The surface this binder covers lies on a bacterial DUF7718 domain-containing protein. It is built mainly from strands, with a helix alongside, and mixes charged side chains with aromatic and aliphatic ones. The binder is a nanobody (VHH), whose loops CDR1, CDR2 and CDR3 extend from a supporting framework. Nothing here rests on measurement: every structure and every effect on binding is a computed prediction.

Target sequence: MKIVEYVTPLGIDGRRRTRHVRIGSKIIEFVVQYEIKINNEWYPIVRYDTSHGFAHKDRLSYKGDVIKEELPFNDLNLALTFAEKDLKDNWQKYKEHFLKEVIKYD

Starting nanobody: ELQLVESGGGLVQAGGSLTVSCAASGFIMRFFNTGWSRQAPGKERELVASILGGNNKNYEDTVKGRFTISRDNAKNTLYLQMNSLKPEDTAMYYCARFGFSPYEADYWGQGTQVTVSG

Residues are numbered sequentially along each chain, not by an antibody scheme. Each variant is compared with the reference, the best design so far, which at first is the starting nanobody.

Q: What does F32Y, which adds a hydroxyl to a ring in CDR1, do to binding?

A: Predicted binding is much weaker. In the reference, binder F32 rests against target Y43 and P44, whereas the tyrosine variant cannot be placed reliably on the target. Both target residues offer largely nonpolar faces, so the hydroxyl may lack room or a hydrogen-bond partner.

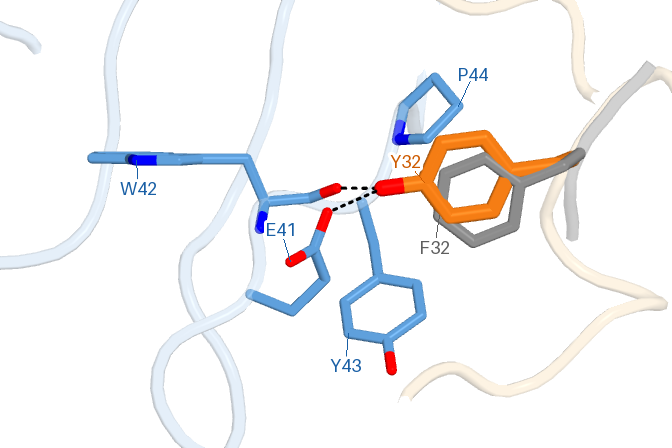
The F32Y swap, with the old side chain in gray, the new one in orange, and target E41, W42, Y43 and P44 in blue. Dashes in these pictures mark polar contacts in a single prediction; only those that persist from model to model count as bonds in the text.

Q: How does F100E fare, trading a CDR3 ring for a negative charge?

A: It is predicted to be strongly deleterious. Binder F100 lies against target R17, T18, R19, V31 and Q33, and its backbone hydrogen-bonds to target R47. With glutamate, no dependable complex emerges. The arginines might seem to invite an acid, but their long stems and flat ends also suit an aromatic ring, and that packing probably matters more.

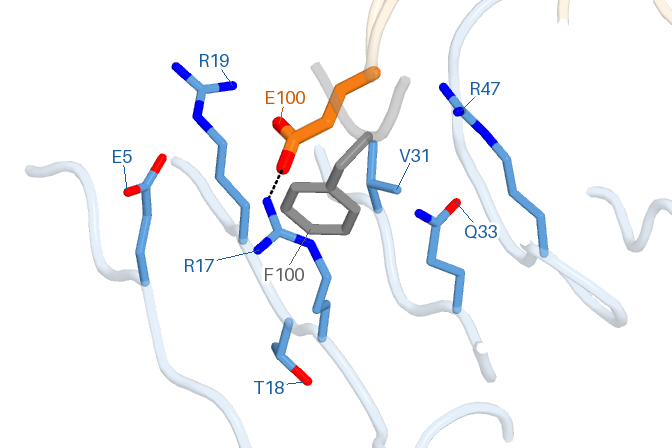
F100E beside target R17, T18, R19, V31, Q33 and R47.

Q: What about F100S, a small, uncharged residue at the same position?

A: Predicted affinity is far lower, and the binding arrangement becomes uncertain. Serine cannot span the surface that the ring covers between target R17 and V31. Since this swap adds no charge, it suggests that losing the ring is costly in itself.

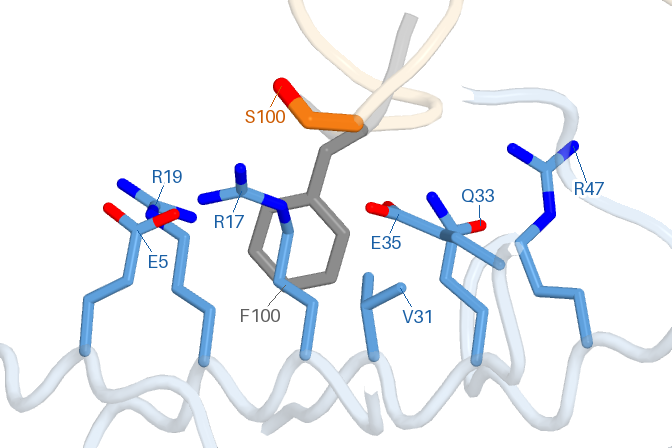
F100S among target R17, R19, V31, Q33 and R47.

Q: What follows from F32G+N56Q, which removes a CDR1 side chain and lengthens an amide in CDR2?

A: This variant is predicted to bind more weakly. Binder G32 only grazes target Y43, where phenylalanine covers Y43 and P44. Binder Q56 hydrogen-bonds to target K68 instead of leaning on V66 as asparagine does.

The nanobody also shifts. Its F27 meets target Y43, and its R30 and E104 form salt bridges with target D106 and R19, respectively, while its L52 and N55 let go of target V66. The new contacts apparently do not repay the lost ones, though the cost cannot be assigned to either swap alone.

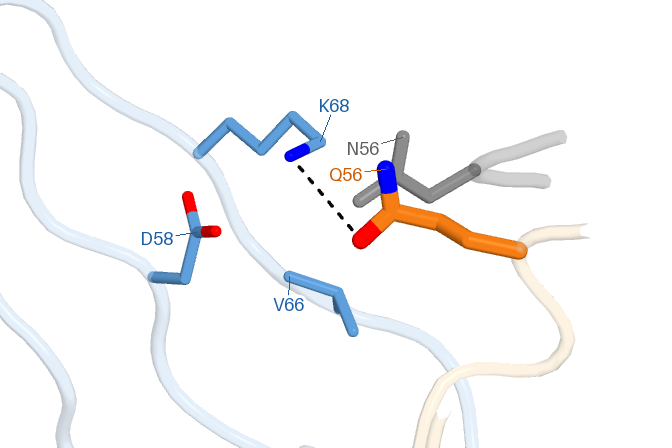
The N56Q swap with target D58, V66 and K68.

Q: In CDR1, R30N replaces a long, positive side chain with a short amide. What is the effect?

A: The variant is predicted to bind far more weakly. Binder R30 only brushes target L60, Y62 and G64, yet with asparagine the model finds no convincing placement. Such light contacts do not explain so large a loss.

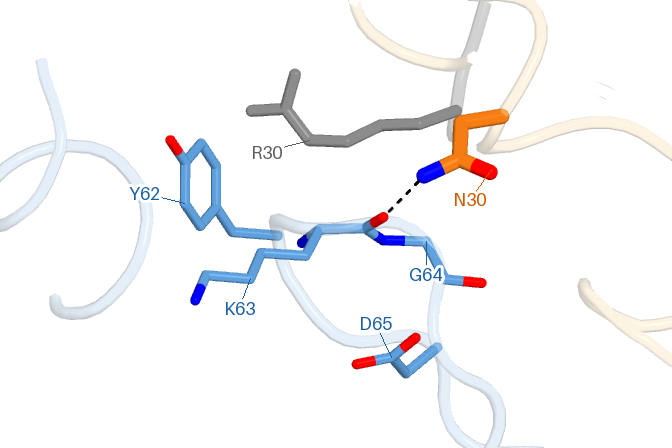
R30N near target Y62, K63, G64 and D65.

Q: How does CDR1 respond to I28Y, from a branched side chain to an aromatic one?

A: The swap is predicted to be highly deleterious. Binder I28 sits against target Y43 and hydrogen-bonds to it through the backbone; the variant has no trustworthy bound structure. A bulkier ring may be hard to fit while the backbone stays close enough for that bond.

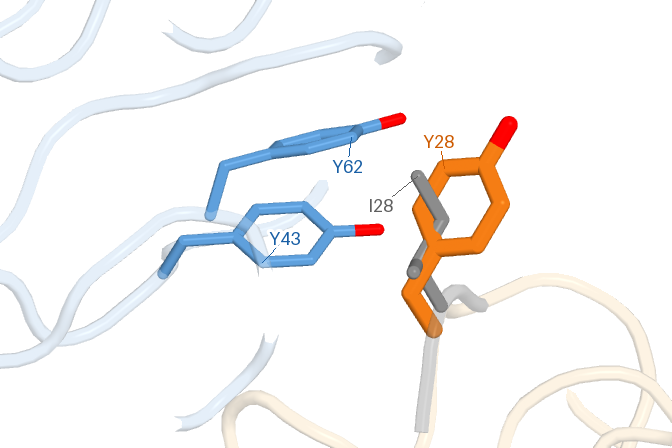
I28Y with target Y43 and Y62.

Q: What does S101N, an exchange of small polar residues in CDR3, bring?

A: Predicted affinity is higher, and this variant becomes the reference. Neither serine nor asparagine keeps a steady hold on the target, but the neighbours gain contacts: binder P102 now meets target V31, and binder Y103 meets target R19. The benefit is plausibly indirect, through the shape of the loop.

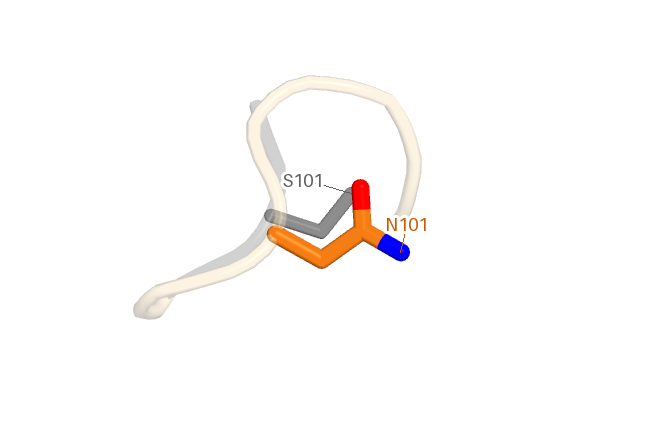
The S101N swap, with no target residue near enough to be drawn.

Q: With S101N in place, what happens when F100Y keeps the ring and adds a hydroxyl?

A: Predicted binding is much weaker. The reference still seats its F100 among target R17, T18, R19, V31 and Q33, but the tyrosine variant yields no reliable complex. Being aromatic is evidently not enough, and the site may have no place for a polar tip on the ring.

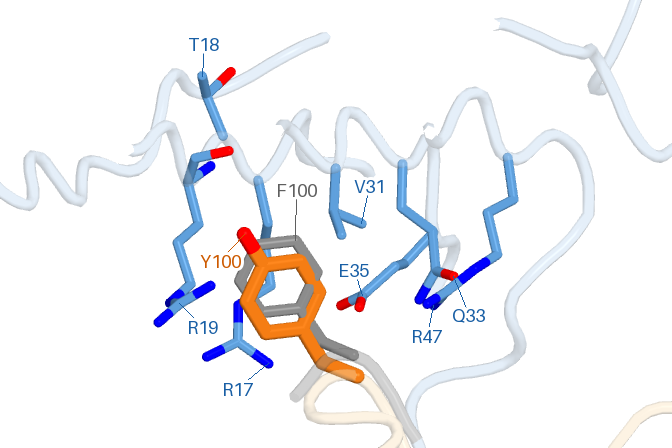
F100Y surrounded by target R17, T18, R19, V31, Q33, E35 and R47.

Q: R30G strips the side chain from a CDR1 position. How does it compare?

A: It is predicted to be beneficial and joins S101N in the reference. Before this swap, binder R30 is modelled against the target's Y105, with a hydrogen bond to the backbone of target E101. Glycine gives these up and merely skims target L60, while binder Y103 gains contact with target E29.

Shedding arginine is an incomplete explanation, because R30N also does so and is predicted to be far weaker, albeit in the starting background. Glycine's unusual backbone freedom may let CDR1 settle more comfortably.

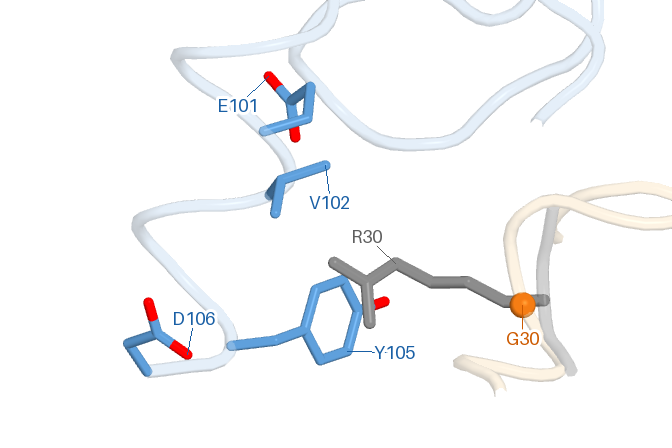
R30G alongside target E101, V102, Y105 and D106.

Q: What comes of F32L, which keeps this CDR1 position hydrophobic but makes it aliphatic?

A: Predicted affinity is far lower. The contact of binder F32 with target Y43 and P44 gives way to an uncertain placement of the whole nanobody. Together with F32Y, this suggests a preference for a flat, nonpolar ring. The glycine variant loses less, but it carries another swap and binds in a shifted position, so it is not a clean comparison.

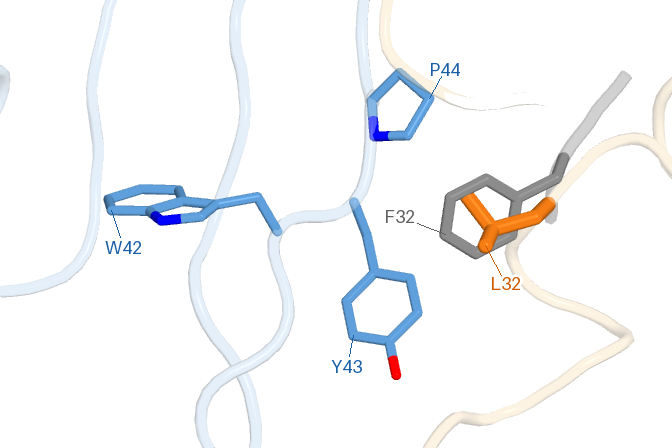
F32L next to target W42, Y43 and P44.

Q: What is the result of Y103D, placing a short acid in CDR3?

A: The variant is predicted to bind more weakly. Binder Y103 lies against target R19 and E29 and hydrogen-bonds to E29, whereas aspartate makes no lasting contact. The backbone bond from binder G99 to target R47 also disappears. Aspartate is probably too short to do tyrosine's job, and target E29 may repel it.

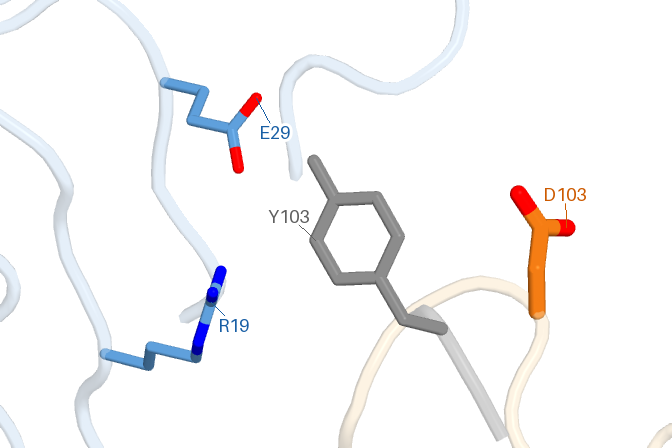
Y103D with target R19 and E29.

Q: F31M+L52Y takes a ring out of CDR1 and puts one into CDR2. Where does that leave binding?

A: Predicted binding is stronger, and both swaps enter the reference. Binder M31 keeps phenylalanine's contacts with target Y43 and the helix residues F98 and V102, but not those with L60 and Y105. Binder Y52 covers target L60 and V66, as leucine does. Flexible methionine may fit better against the helix, or tyrosine may give the aliphatic patch a broader face, but neither swap is tested alone.

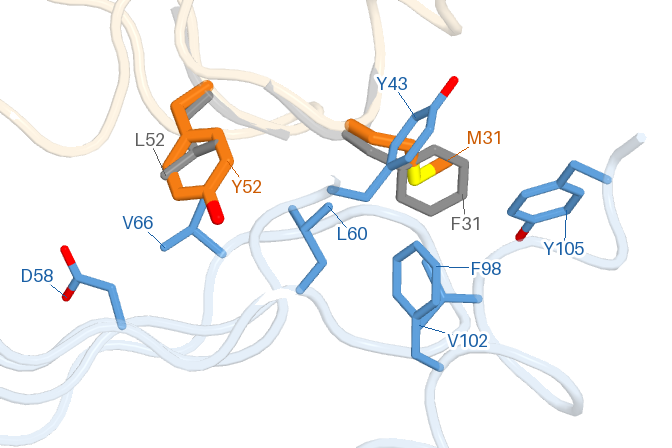
F31M+L52Y with target Y43, D58, L60, V66, F98, V102 and Y105.

Q: What happens when G99Q gives a CDR3 glycine a long polar side chain?

A: The swap is predicted to be deleterious. Binder G99 bonds through its backbone to target R47. Glutamine instead hydrogen-bonds to target R17, E35 and the backbone of W42, and its own backbone bonds to target Q33. Binder L2, I28 and Y52 also pick up target E41, Y62 and D58, respectively.

Against that, binder M31 loses target V102, binder N55 loses target D65, and the backbone bond between binder G54 and target G64 breaks. New bonds in one loop seem to come at the expense of the fit of the others.

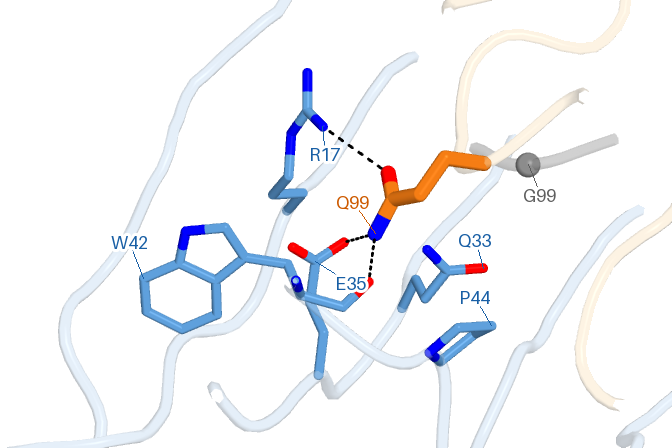
G99Q amid target R17, Q33, E35, W42 and P44.

Q: How does P102V, from proline to a similarly sized hydrophobic residue in CDR3, turn out?

A: Predicted affinity is much lower. Binder P102 rests on target V31, while valine makes only glancing contact with target R47. Binder I28 gains target Y62 and binder F100 gains target E5, but binder M31 leaves target V102, and binder N55 loses both target D65 and its bond to the V66 backbone. Proline's rigidity may hold CDR3 in a shape that lets the other loops sit properly.

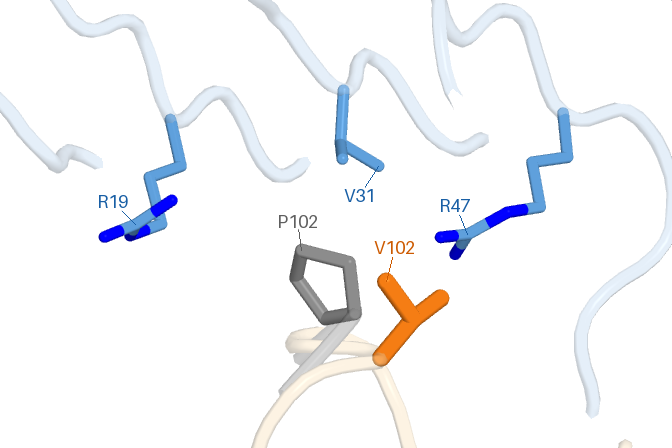
P102V near target R19, V31 and R47.

Q: What does F100E do now that the reference carries R30G+F31M+L52Y+S101N?

A: It is again predicted to be strongly deleterious. Binder F100 has the same seat against target R17, T18, R19, V31 and Q33, with its backbone bonded to R47, and glutamate leaves no credible bound arrangement. The gains elsewhere do not appear to make this ring dispensable.

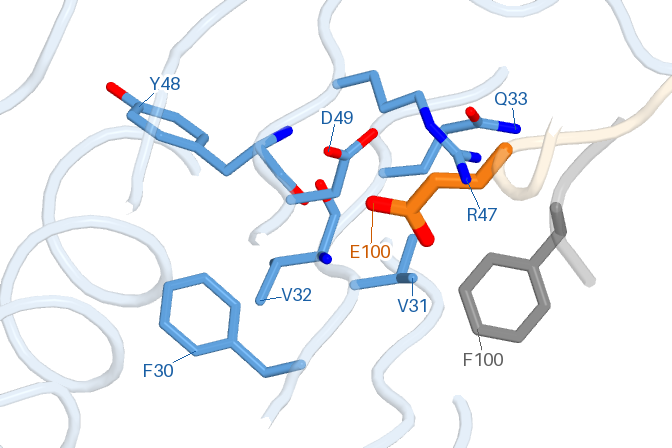
The F100E variant laid onto the earlier design's pose, with target F30, V31, V32, Q33, R47, Y48 and D49.

Q: At the base of CDR3, what is the effect of R97H?

A: The variant is predicted to bind far more weakly. Binder R97 forms a salt bridge with target E41, and with histidine the nanobody has no well-defined position on the target. Histidine is shorter and mostly uncharged at neutral pH, so it probably supplies neither the reach nor the charge.

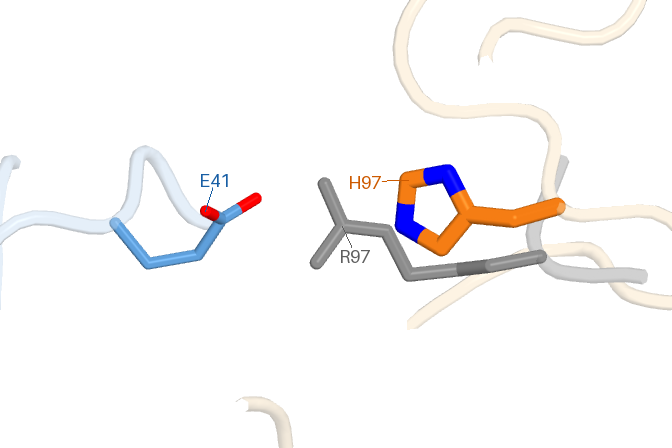
R97H with target E41.

The best design overall is the starting nanobody with R30G+F31M+L52Y+S101N. It is predicted to bind much more tightly than the start, and its interface is modelled with confidence.

Final nanobody: ELQLVESGGGLVQAGGSLTVSCAASGFIMGMFNTGWSRQAPGKERELVASIYGGNNKNYEDTVKGRFTISRDNAKNTLYLQMNSLKPEDTAMYYCARFGFNPYEADYWGQGTQVTVSG

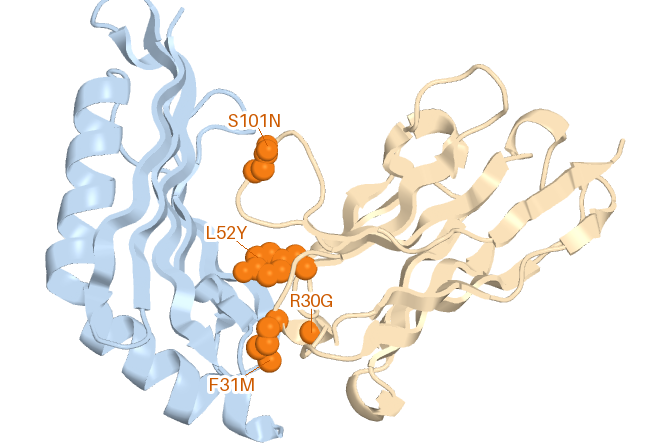
The whole final complex, with the target in pale blue, the binder in pale orange, and the side chains that differ from the start as orange spheres.

Against this target, the predictions favor phenylalanine at binder position 100, on the patch around target R17, R19 and V31, and at binder position 32, on target Y43 and P44. They also favor binder I28 against target Y43, a long positive side chain at binder 97 for target E41, proline at binder 102 on target V31, and tyrosine at binder 103 to reach target E29.

Around these, binder M31 and Y52 are favored as a pair, covering the target's helix and its L60 and V66 patch, while binder G54 and N55 hydrogen-bond to the target's backbone. Glycine at binder 30 and 99 and asparagine at binder 101 are preferred, probably for the loop shapes they allow. The predictions argue against adding a hydroxyl to either key phenylalanine or removing its ring, putting a bulky ring at binder 28, placing acids at binder 100 or 103 merely because target arginines are near, and gaining polar contacts at the cost of CDR2's hold on target G64 to V66.